A proline in a glycine-rich loop marks this site on the target, a flavodoxin-like fold domain-containing protein from Pseudomonadota. Neighbouring helices and strands complete the surface, and the binder is an antibody Fv. All structures and effects described here come from structure prediction, and no binding was measured.

Target sequence: MTKTLVIVAHPDLENSRINAAWIDALSGLPGVTVHDLYEKYPSRVFDVEFEQGLVDEHDRIVLQFPFQWYSCPPLLKQWLDEVFTSGWAYGPNGHALEGRTLAIAVSTWSREADYQRDSRYGRSIEDLTSPFEVTALRVGMRYQPGFFLHSSGDYSDSELSENARQYQQFILEPY

Starting Fv: VH: QVQLQESGPGLVKPSETLSLTCTVSGFSIDIYHWHWVRQAPGKGLEWLGVIYFNGITYYNTPFTSRLTISVDTSKNQFSLKLSSVTAADTAVYYCARNASRSKNHWGQGTLVTVSS VL: EIVLTQSPDFQSVTPKEKVTITCRASQSVSINLHWYQQKPDQSPKLLIKHASTLASGIPSRFSGSGSGTDFTLTINSLEAEDAATYYCQQTFDWPLTFGQGTKLEIK

Co-folded model of the target and the binder:
């Protein structure tokens, strides 16, 4: 069984129907660990050894977050900066992540059509999230195609339910 | 408000099939996974199995030959069938949902007695 | 399968005391360890999810700690209403398993 760690980084999860629905869809799944950074670290001071140990126990890491200014929320960036250390993630003897899989699960306010090279942003969502792909490359991880829900403020309950089912499938299927 | 409610016969004869239904209100059954757990009188909790939203089931090892869990999405219900029951199957049966943010994800339980 | 062993099986406790219950897993369950409270004739109630996160509506006197194989539930000033049986549960690997339970009674 593939062990999947889902790192959740949402600064206001109570008011995010999509990210909350995604967490609910994963709750209690065998082999899936949900780790909520904002909930665990209200002081925003990481226990790096604990976080590295948590990552070590999983084959696949999924970063779940709302798109904020075409990037991730600040605590997720801090997690990457502080947990992916030289001598562990990269550099001399830094092999801890080699062969593991990285993926992202991202909600956006803007429509899918807005993320085209000939459209509003002049960039695809893959272009805008390429720093995560490069991060995976740098640390020796395989990069899985991301899971995206666009137009996050404009969906019915049935559309949310169907998206949550697709998210479970995305998490349960190994890459 | 989320509610799960077990229903079914409270008395089942040995060698027959125990059949229970869990009716879910306040949620669509399509977006979670649903468990059956039992508790023999005076004993601890025993996980029986789960059905996922896509119909996939996992059963605890002792029950793989006797247990069937199914879902009826049109009625927002999932069910348990346990064949070839004995007195050892006498227990309170709970249906449950997993939820990361809610404490209300268990039914109230229903006692099923296996007796002739 | 992952066996969860709780300690103690039973404890008679005095109000306002600090109470500690342990759960040991036969192999690592990471942080996928949850605590439930069950009062007589009631269904179990989730107290702690993912080793240390307090469930919604649970009093702050309850706390959880640990990862891997060794976990602790703490009640930091026992109240009479906390007399119950407590179970740990793991969801890290198949099949899902519960500990055997810890019964707390008031002296």

Binder residues carry HC or LC, for heavy or light chain, and unprefixed residues belong to the target. Numbering is sequential along each chain and follows no antibody scheme.

In the starting model, LC W94 and LC L96 rest against that proline, P30. The light chain also covers K3, T33 and the stretch from F50 to H58. The heavy chain meets D24, S27 and L29, along with the helix running from S161 to L172. This design is the current lead until a variant improves on it.

## Variant 1: LC position 31

LC I31L is predicted to impair binding severely. The isoleucine, in CDR-L1, sits against T33 on a strand and F50 and L54 on a helix. With leucine, the Fv cannot be placed reliably on the target, so there are no new contacts to compare. The side chains are alike in size and hydrophobicity but branch at different carbons, which suggests that shape matters here, at least in this background. The starting design remains the current lead.

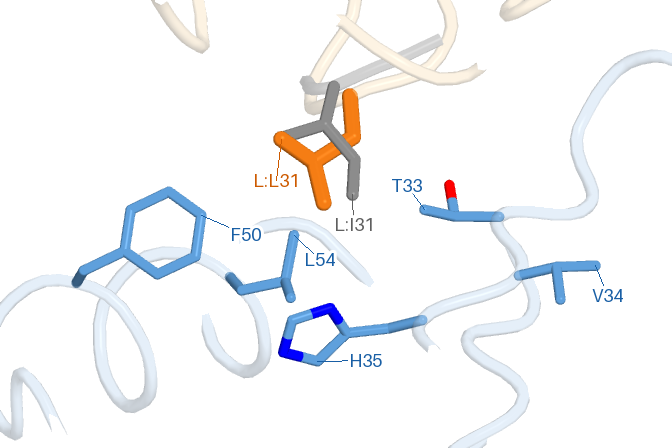
LC I31L, with the old side chain in gray, the new one in orange, and target residues T33, V34, H35, F50 and L54 in blue. Only one of the repeated predictions is pictured each time, with dashes for its possible hydrogen bonds; the text goes by what most predictions agree on, which may be fewer bonds.

## Variant 2: HC position 54

With HC N54D, the modelled interface improves. The asparagine, in CDR-H2, only grazes R165 and Q169, and the aspartate holds no consistent contact with the target. Elsewhere, HC D30 gains a salt bridge with R165, while HC S100 loses its backbone hydrogen bond to S27.

Extra negative charge may suit the surroundings of R165, but the contacts at the substituted position do not explain the gain. HC N54D is carried forward.

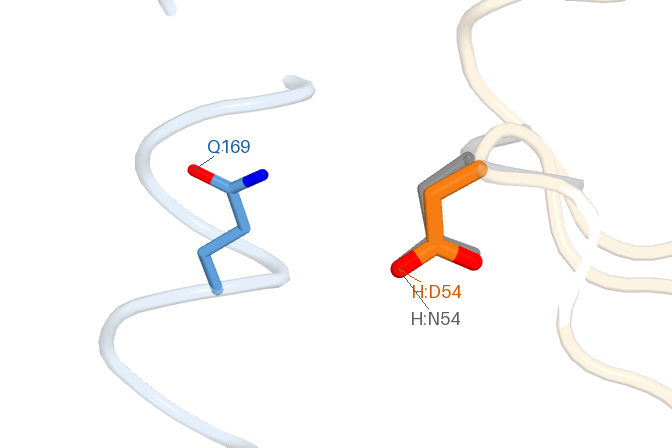
HC N54D shown with target residue Q169.

## Variant 3: CDR-H3, CDR-L1 and CDR-L3

HC S102Y + LC I31L + LC F92W + LC W94Y is predicted to impair binding. HC Y102 brushes D24, where the serine had no lasting contact, and LC Y94 lies against M1 and P30 as the tryptophan did. LC W92 reaches H58 but lacks the phenylalanine's backbone hydrogen bond to K3. LC L31 now settles against T33, F50 and L54, so that patch can accommodate leucine in some settings.

Most contacts survive, and they point to no single cause for the decline. None of these substitutions is kept.

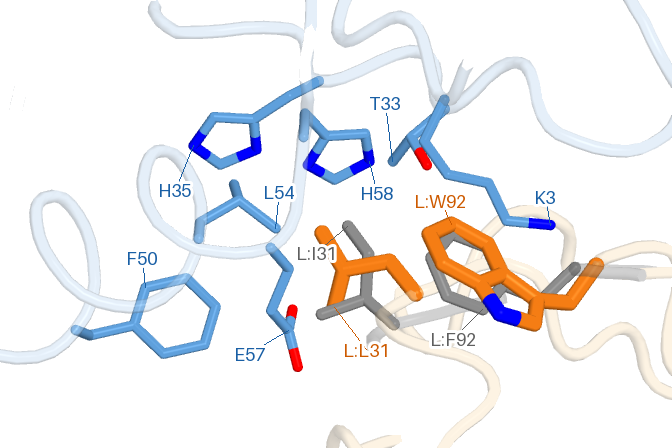
LC F92W and LC I31L with target residues including K3, T33, F50, L54 and H58.

## Variant 4: the heavy-chain loops

The combination HC H33N + HC F53L + HC N98F + HC A99S is predicted to improve binding greatly. In CDR-H1, HC N33 retains the histidine's contact with L29 and its hydrogen bond to the S27 backbone, and adds hydrogen bonds to Q168 and the A25 backbone. In CDR-H2, the phenylalanine lay against R165 and Q168. HC L53 also reaches A25 and A164, and its backbone hydrogen-bonds to R165 and Q168.

Less changes in CDR-H3. HC F98 stays against G28 without the asparagine's hydrogen bond, and HC S99 only skims D24 and S27. Elsewhere, HC D54 comes to rest on R165 as the HC D30 salt bridge disappears.

The smaller side chains at HC 33 and HC 53 plausibly let the loops seat closer to the helices bearing A25 and A164, although the variant isolates neither. All four substitutions pass into the current lead.

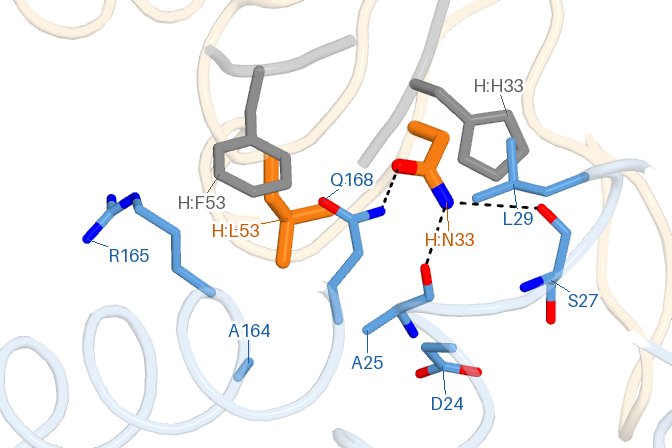
HC H33N and HC F53L among target residues D24, A25, S27, L29, A164, R165 and Q168.

## Variant 5: CDR-H1, CDR-H2 and CDR-L3

With HC N33H + HC Y52F + HC L53F + LC F92W, the modelled interface deteriorates. Restoring histidine at HC 33 removes the hydrogen bonds to A25 and Q168. Phenylalanine at HC 53 lies against R165 and Q169, giving up A25, A164 and the backbone hydrogen bonds. HC F52 no longer reaches L172, while LC W92 adds contact with E57 and H58 but loses the backbone pairing with G31.

The result fits the idea that HC N33 and HC L53 suit the helices, though the other substitutions may contribute. The current lead is unchanged.

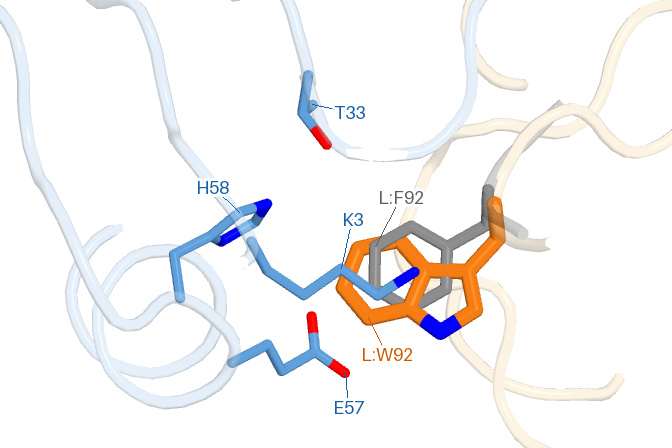
LC F92W beside target residues K3, T33, E57 and H58.

## Variant 6: CDR-H2, CDR-H3, CDR-L1 and CDR-L2

HC Y52F + HC F98L + LC S28T + LC H50R is predicted to impair binding sharply. HC F52 keeps L29 but loses Q168 and L172, and HC L98 only brushes S27 and G28, where the phenylalanine rested on the glycine. Nearby, HC N33 comes away from L29, and HC L53 loses its backbone hydrogen bond to Q168.

LC T28 preserves the hydrogen bond to E57. LC R50, replacing a histidine that hardly met V34, bonds to that residue's backbone and forms a salt bridge with E39. A looser heavy-chain fit may outweigh these additions, and the variant is set aside.

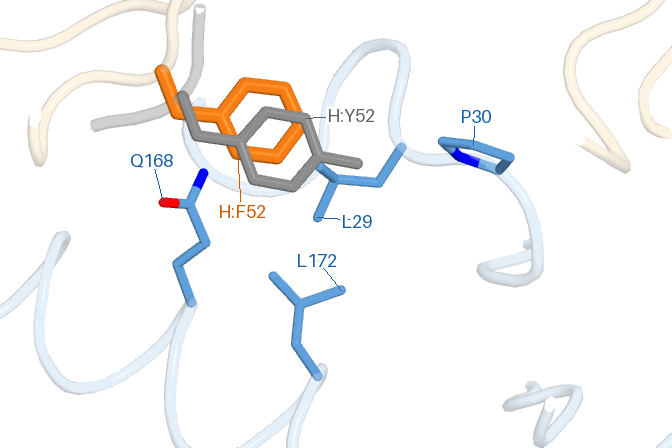
HC Y52F with target residues L29, P30, Q168 and L172.

## Variant 7: CDR-H1, CDR-H2, CDR-L1 and CDR-L3

Under HC Y32A + HC L53W + LC S28P + LC F92N, the modelled interface deteriorates greatly. HC A32 loses the tyrosine's contact with D24, and LC P28, having no hydroxyl, drops the hydrogen bond to E57. LC N92 keeps the backbone pairing with G31 but lets go of K3.

HC W53 still covers A25, A164 and R165 and gains a hydrogen bond to S161, yet the backbone bonds to R165 and Q168 are gone. HC N33 also loses A25, L29 and Q168, perhaps because the bulky indole holds the loops away. With losses on both chains, no substitution can be singled out, and none is kept.

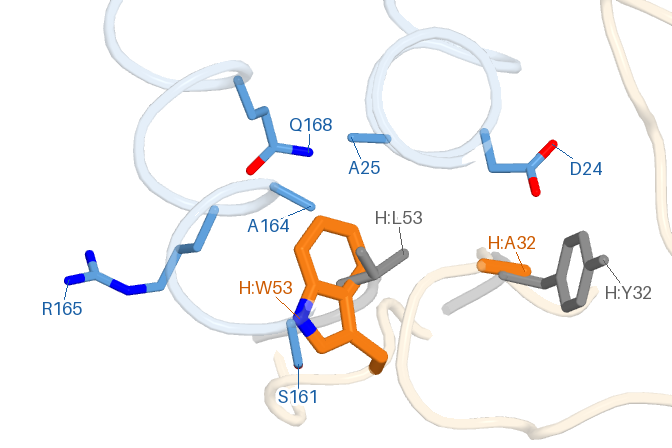
HC L53W and HC Y32A, with the old binder laid onto the new pose, near target residues D24, A25, S161, A164, R165 and Q168.

## Variant 8: HC position 53

On its own, HC L53A is predicted to impair binding severely. The leucine's contacts with A25, A164, R165 and Q168 give way to a glancing touch on S161. The Fv shifts on the target, and HC N33 loses A25 and L29 and bonds to the D24 backbone instead.

A methyl group appears too small to fill the space between the helices, which implies that leucine helps set the position of the heavy chain. HC L53 stays.

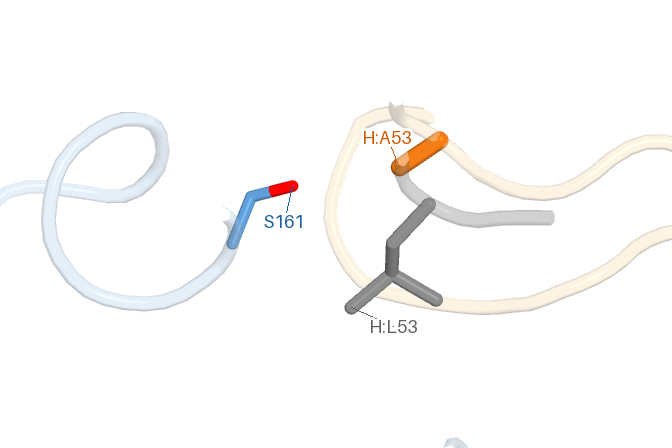
HC L53A and target residue S161, with the old binder superimposed on the new pose.

## Variant 9: LC position 31

LC I31W makes the modelled interface deteriorate drastically. Where isoleucine fitted against T33, F50 and L54, tryptophan yields no trustworthy binding arrangement. Crowding by the larger ring is a reasonable guess, but there are no contacts to confirm it. Together with the single leucine substitution, this suggests that hydrophobicity alone does not satisfy the patch. The current lead keeps LC I31.

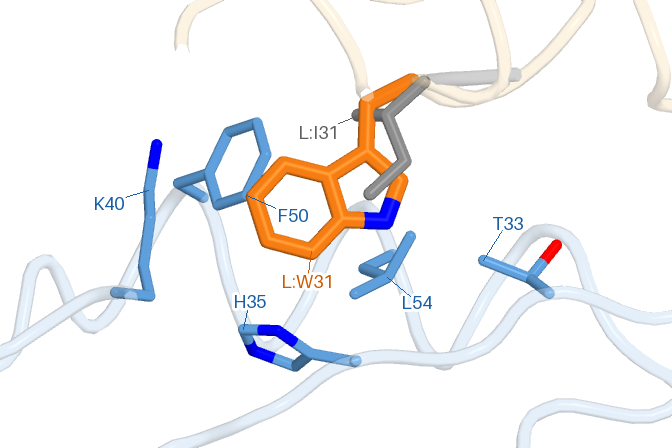
LC I31W with target residues T33, H35, K40, F50 and L54.

## Variant 10: LC position 92

LC F92W alone is predicted to improve binding. In CDR-L3, the tryptophan keeps the phenylalanine's packing and backbone hydrogen bond with K3 and extends to H58, although the backbone pairing with G31 drops out. LC N32 gains a hydrogen bond to the V32 backbone, while those from LC S28 to E57 and from HC L53 to Q168 are lost.

The larger ring probably helps by spanning the lysine's aliphatic stem and the histidine. The same substitution was present in variants 3 and 5, where its companions may have masked a benefit. LC W92 joins the current lead.

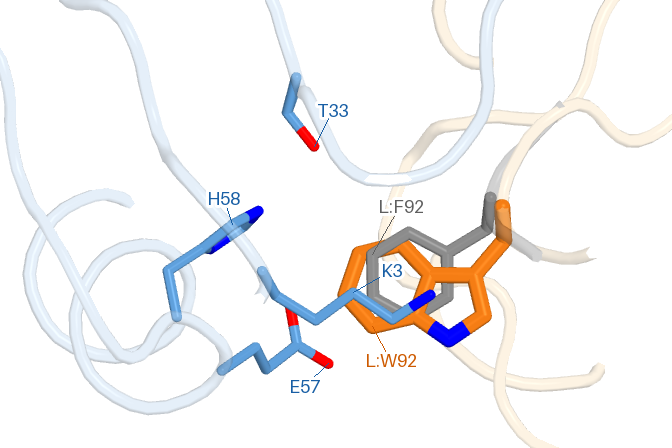
LC F92W shown against target residues K3, T33, E57 and H58.

## Variant 11: CDR-H1, CDR-H3 and CDR-L1

With HC I31T + HC S100P + LC S28M + LC S30R, the modelled interface deteriorates sharply. HC T31 keeps S161 but loses A164. HC P100 lies against I23, S27 and V34, but proline has neither a hydroxyl nor a backbone NH, and the serine's hydrogen bonds to S27 vanish.

LC M28 remains at the fringe of E57. LC R30 trades the serine's hydrogen bond for one to the E57 backbone and leans on E57 and H58, bringing its positive charge close to K3. Both that repulsion and the lost bonds to S27 could contribute. The variant is dropped.

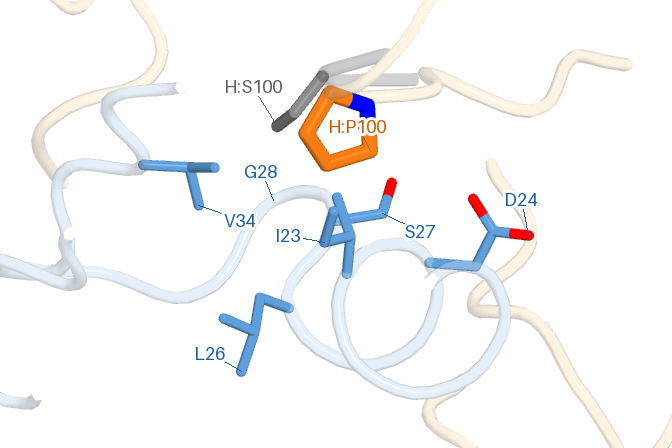
HC S100P among target residues I23, D24, L26, S27, G28 and V34.

## Variant 12: LC position 92

LC W92Y is predicted to impair binding by a wide margin. Tyrosine holds on to K3 and restores the backbone pairing with G31, but it does not reach H58, and LC N32 loses its bond to the V32 backbone. The pattern resembles that of phenylalanine and supports a preference for the larger indole, though these modest changes do not fully explain so large a drop. LC W92 is retained.

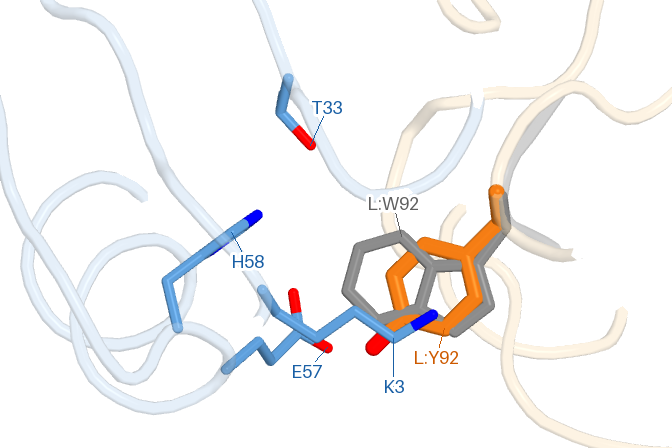
LC W92Y beside target residues K3, T33, E57 and H58.

## Variant 13: HC position 54

The reversion HC D54N leaves predicted binding essentially unchanged. The aspartate rests on R165, whereas the asparagine only skims R165 and Q168. The advantage seen in variant 2 therefore seems to depend on context, and may have faded once the neighbouring heavy-chain residues changed. The current lead keeps HC D54.

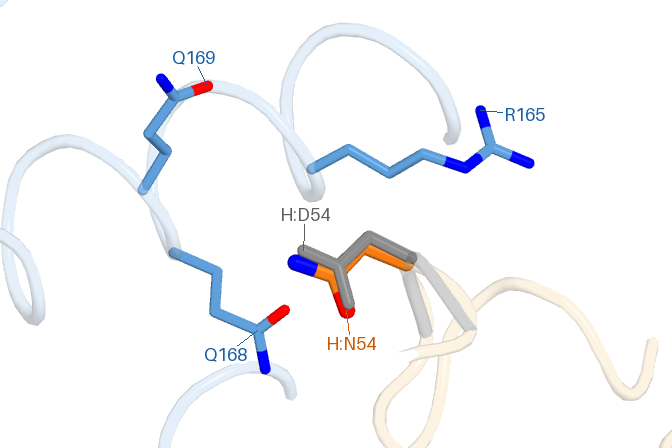
HC D54N with target residues R165, Q168 and Q169.

## Variant 14: HC position 31

After HC I31D, the modelled interface holds about level. The isoleucine's packing against S161 and A164 is replaced by a hydrogen bond to S161, while HC D30 loses its own bond to that serine. The exchange appears roughly even, suggesting that this CDR-H1 position accepts either a hydrophobic or an acidic side chain. The substitution is not carried forward.

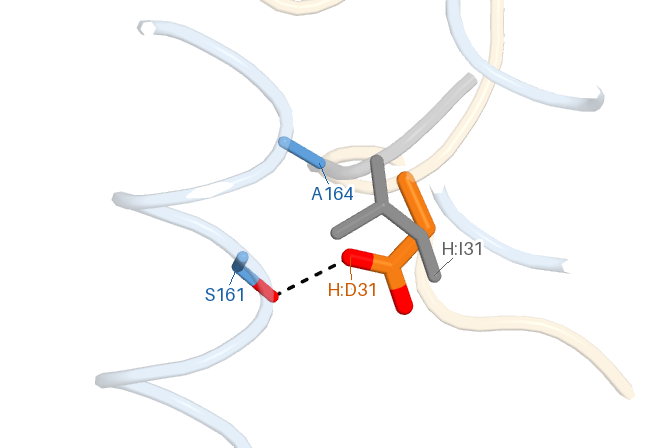
HC I31D next to target residues S161 and A164.

## Variant 15: CDR-H1, CDR-H2, CDR-L1 and CDR-L3

HC Y32D + HC Y52L + LC N32D + LC L96I is predicted to improve binding. HC D32 gives up the tyrosine's packing and hydrogen bond with D24 and puts a negative charge near it, which would ordinarily be unfavorable. However, HC R97 now forms a salt bridge with D24, which may compensate.

HC L52 keeps L29 and Q168 but not L172, and HC L53 regains its backbone hydrogen bond to Q168. LC D32 holds T33 while losing the V32 backbone, LC I96 sits on P30 as leucine did, and LC T91 gains contact with G28. The benefit may come from these adjustments in neighbouring residues, and it cannot be assigned to one substitution. All four are kept.

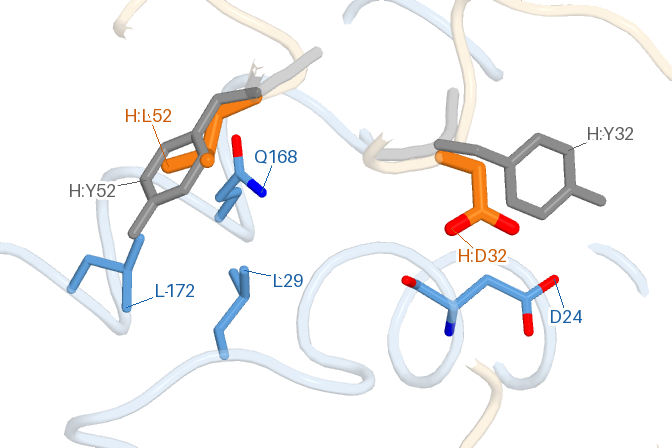
HC Y52L and HC Y32D with target residues D24, L29, Q168 and L172.

## The resulting design

Variant 15 is the best design overall, with a confidently modelled interface and predicted binding far better than at the start. It carries HC Y32D + HC H33N + HC Y52L + HC F53L + HC N54D + HC N98F + HC A99S + LC N32D + LC F92W + LC L96I.

Final Fv: VH: QVQLQESGPGLVKPSETLSLTCTVSGFSIDIDNWHWVRQAPGKGLEWLGVILLDGITYYNTPFTSRLTISVDTSKNQFSLKLSSVTAADTAVYYCARFSSRSKNHWGQGTLVTVSS VL: EIVLTQSPDFQSVTPKEKVTITCRASQSVSIDLHWYQQKPDQSPKLLIKHASTLASGIPSRFSGSGSGTDFTLTINSLEAEDAATYYCQQTWDWPITFGQGTKLEIK

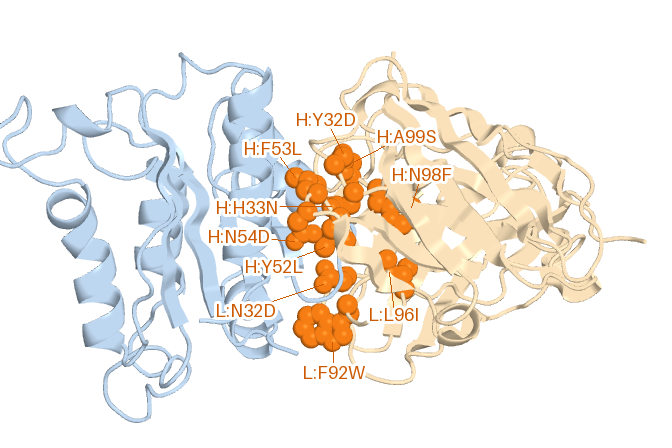
The whole final complex, with the target in pale blue, the binder in pale orange and the side chains that differ from the start as orange spheres.

## What the target wants

The predictions most clearly favor hydrophobic side chains of particular shapes at three positions. At LC 31, that means isoleucine against T33, F50 and L54. At HC 53, it means leucine between A25 and the helix carrying A164, R165 and Q168. At LC 92, it means tryptophan across K3 and H58. Single substitutions support each of these choices.

With less certainty, because the evidence comes from combined substitutions, the models favor small polar residues facing the target's A25 to L29 stretch: asparagine at HC 33, which also reaches Q168, and serine at HC 100. In the final model, LC W94 and LC I96 cover P30, HC R97 and HC R101 pair with D24, and LC D93 pairs with K3. HC 31 tolerates isoleucine or aspartate, and HC 54 takes aspartate or asparagine in the later background.

The predictions argue against leucine or tryptophan at LC 31, alanine at HC 53 and tyrosine at LC 92. Aromatic residues at HC 53, phenylalanine at HC 52, proline at HC 100 and arginine near K3 also warrant caution, though each was introduced only alongside other changes. Overall, the models favor preserving the close hydrophobic fit and the hydrogen bonds around it over adding a new contact at their expense.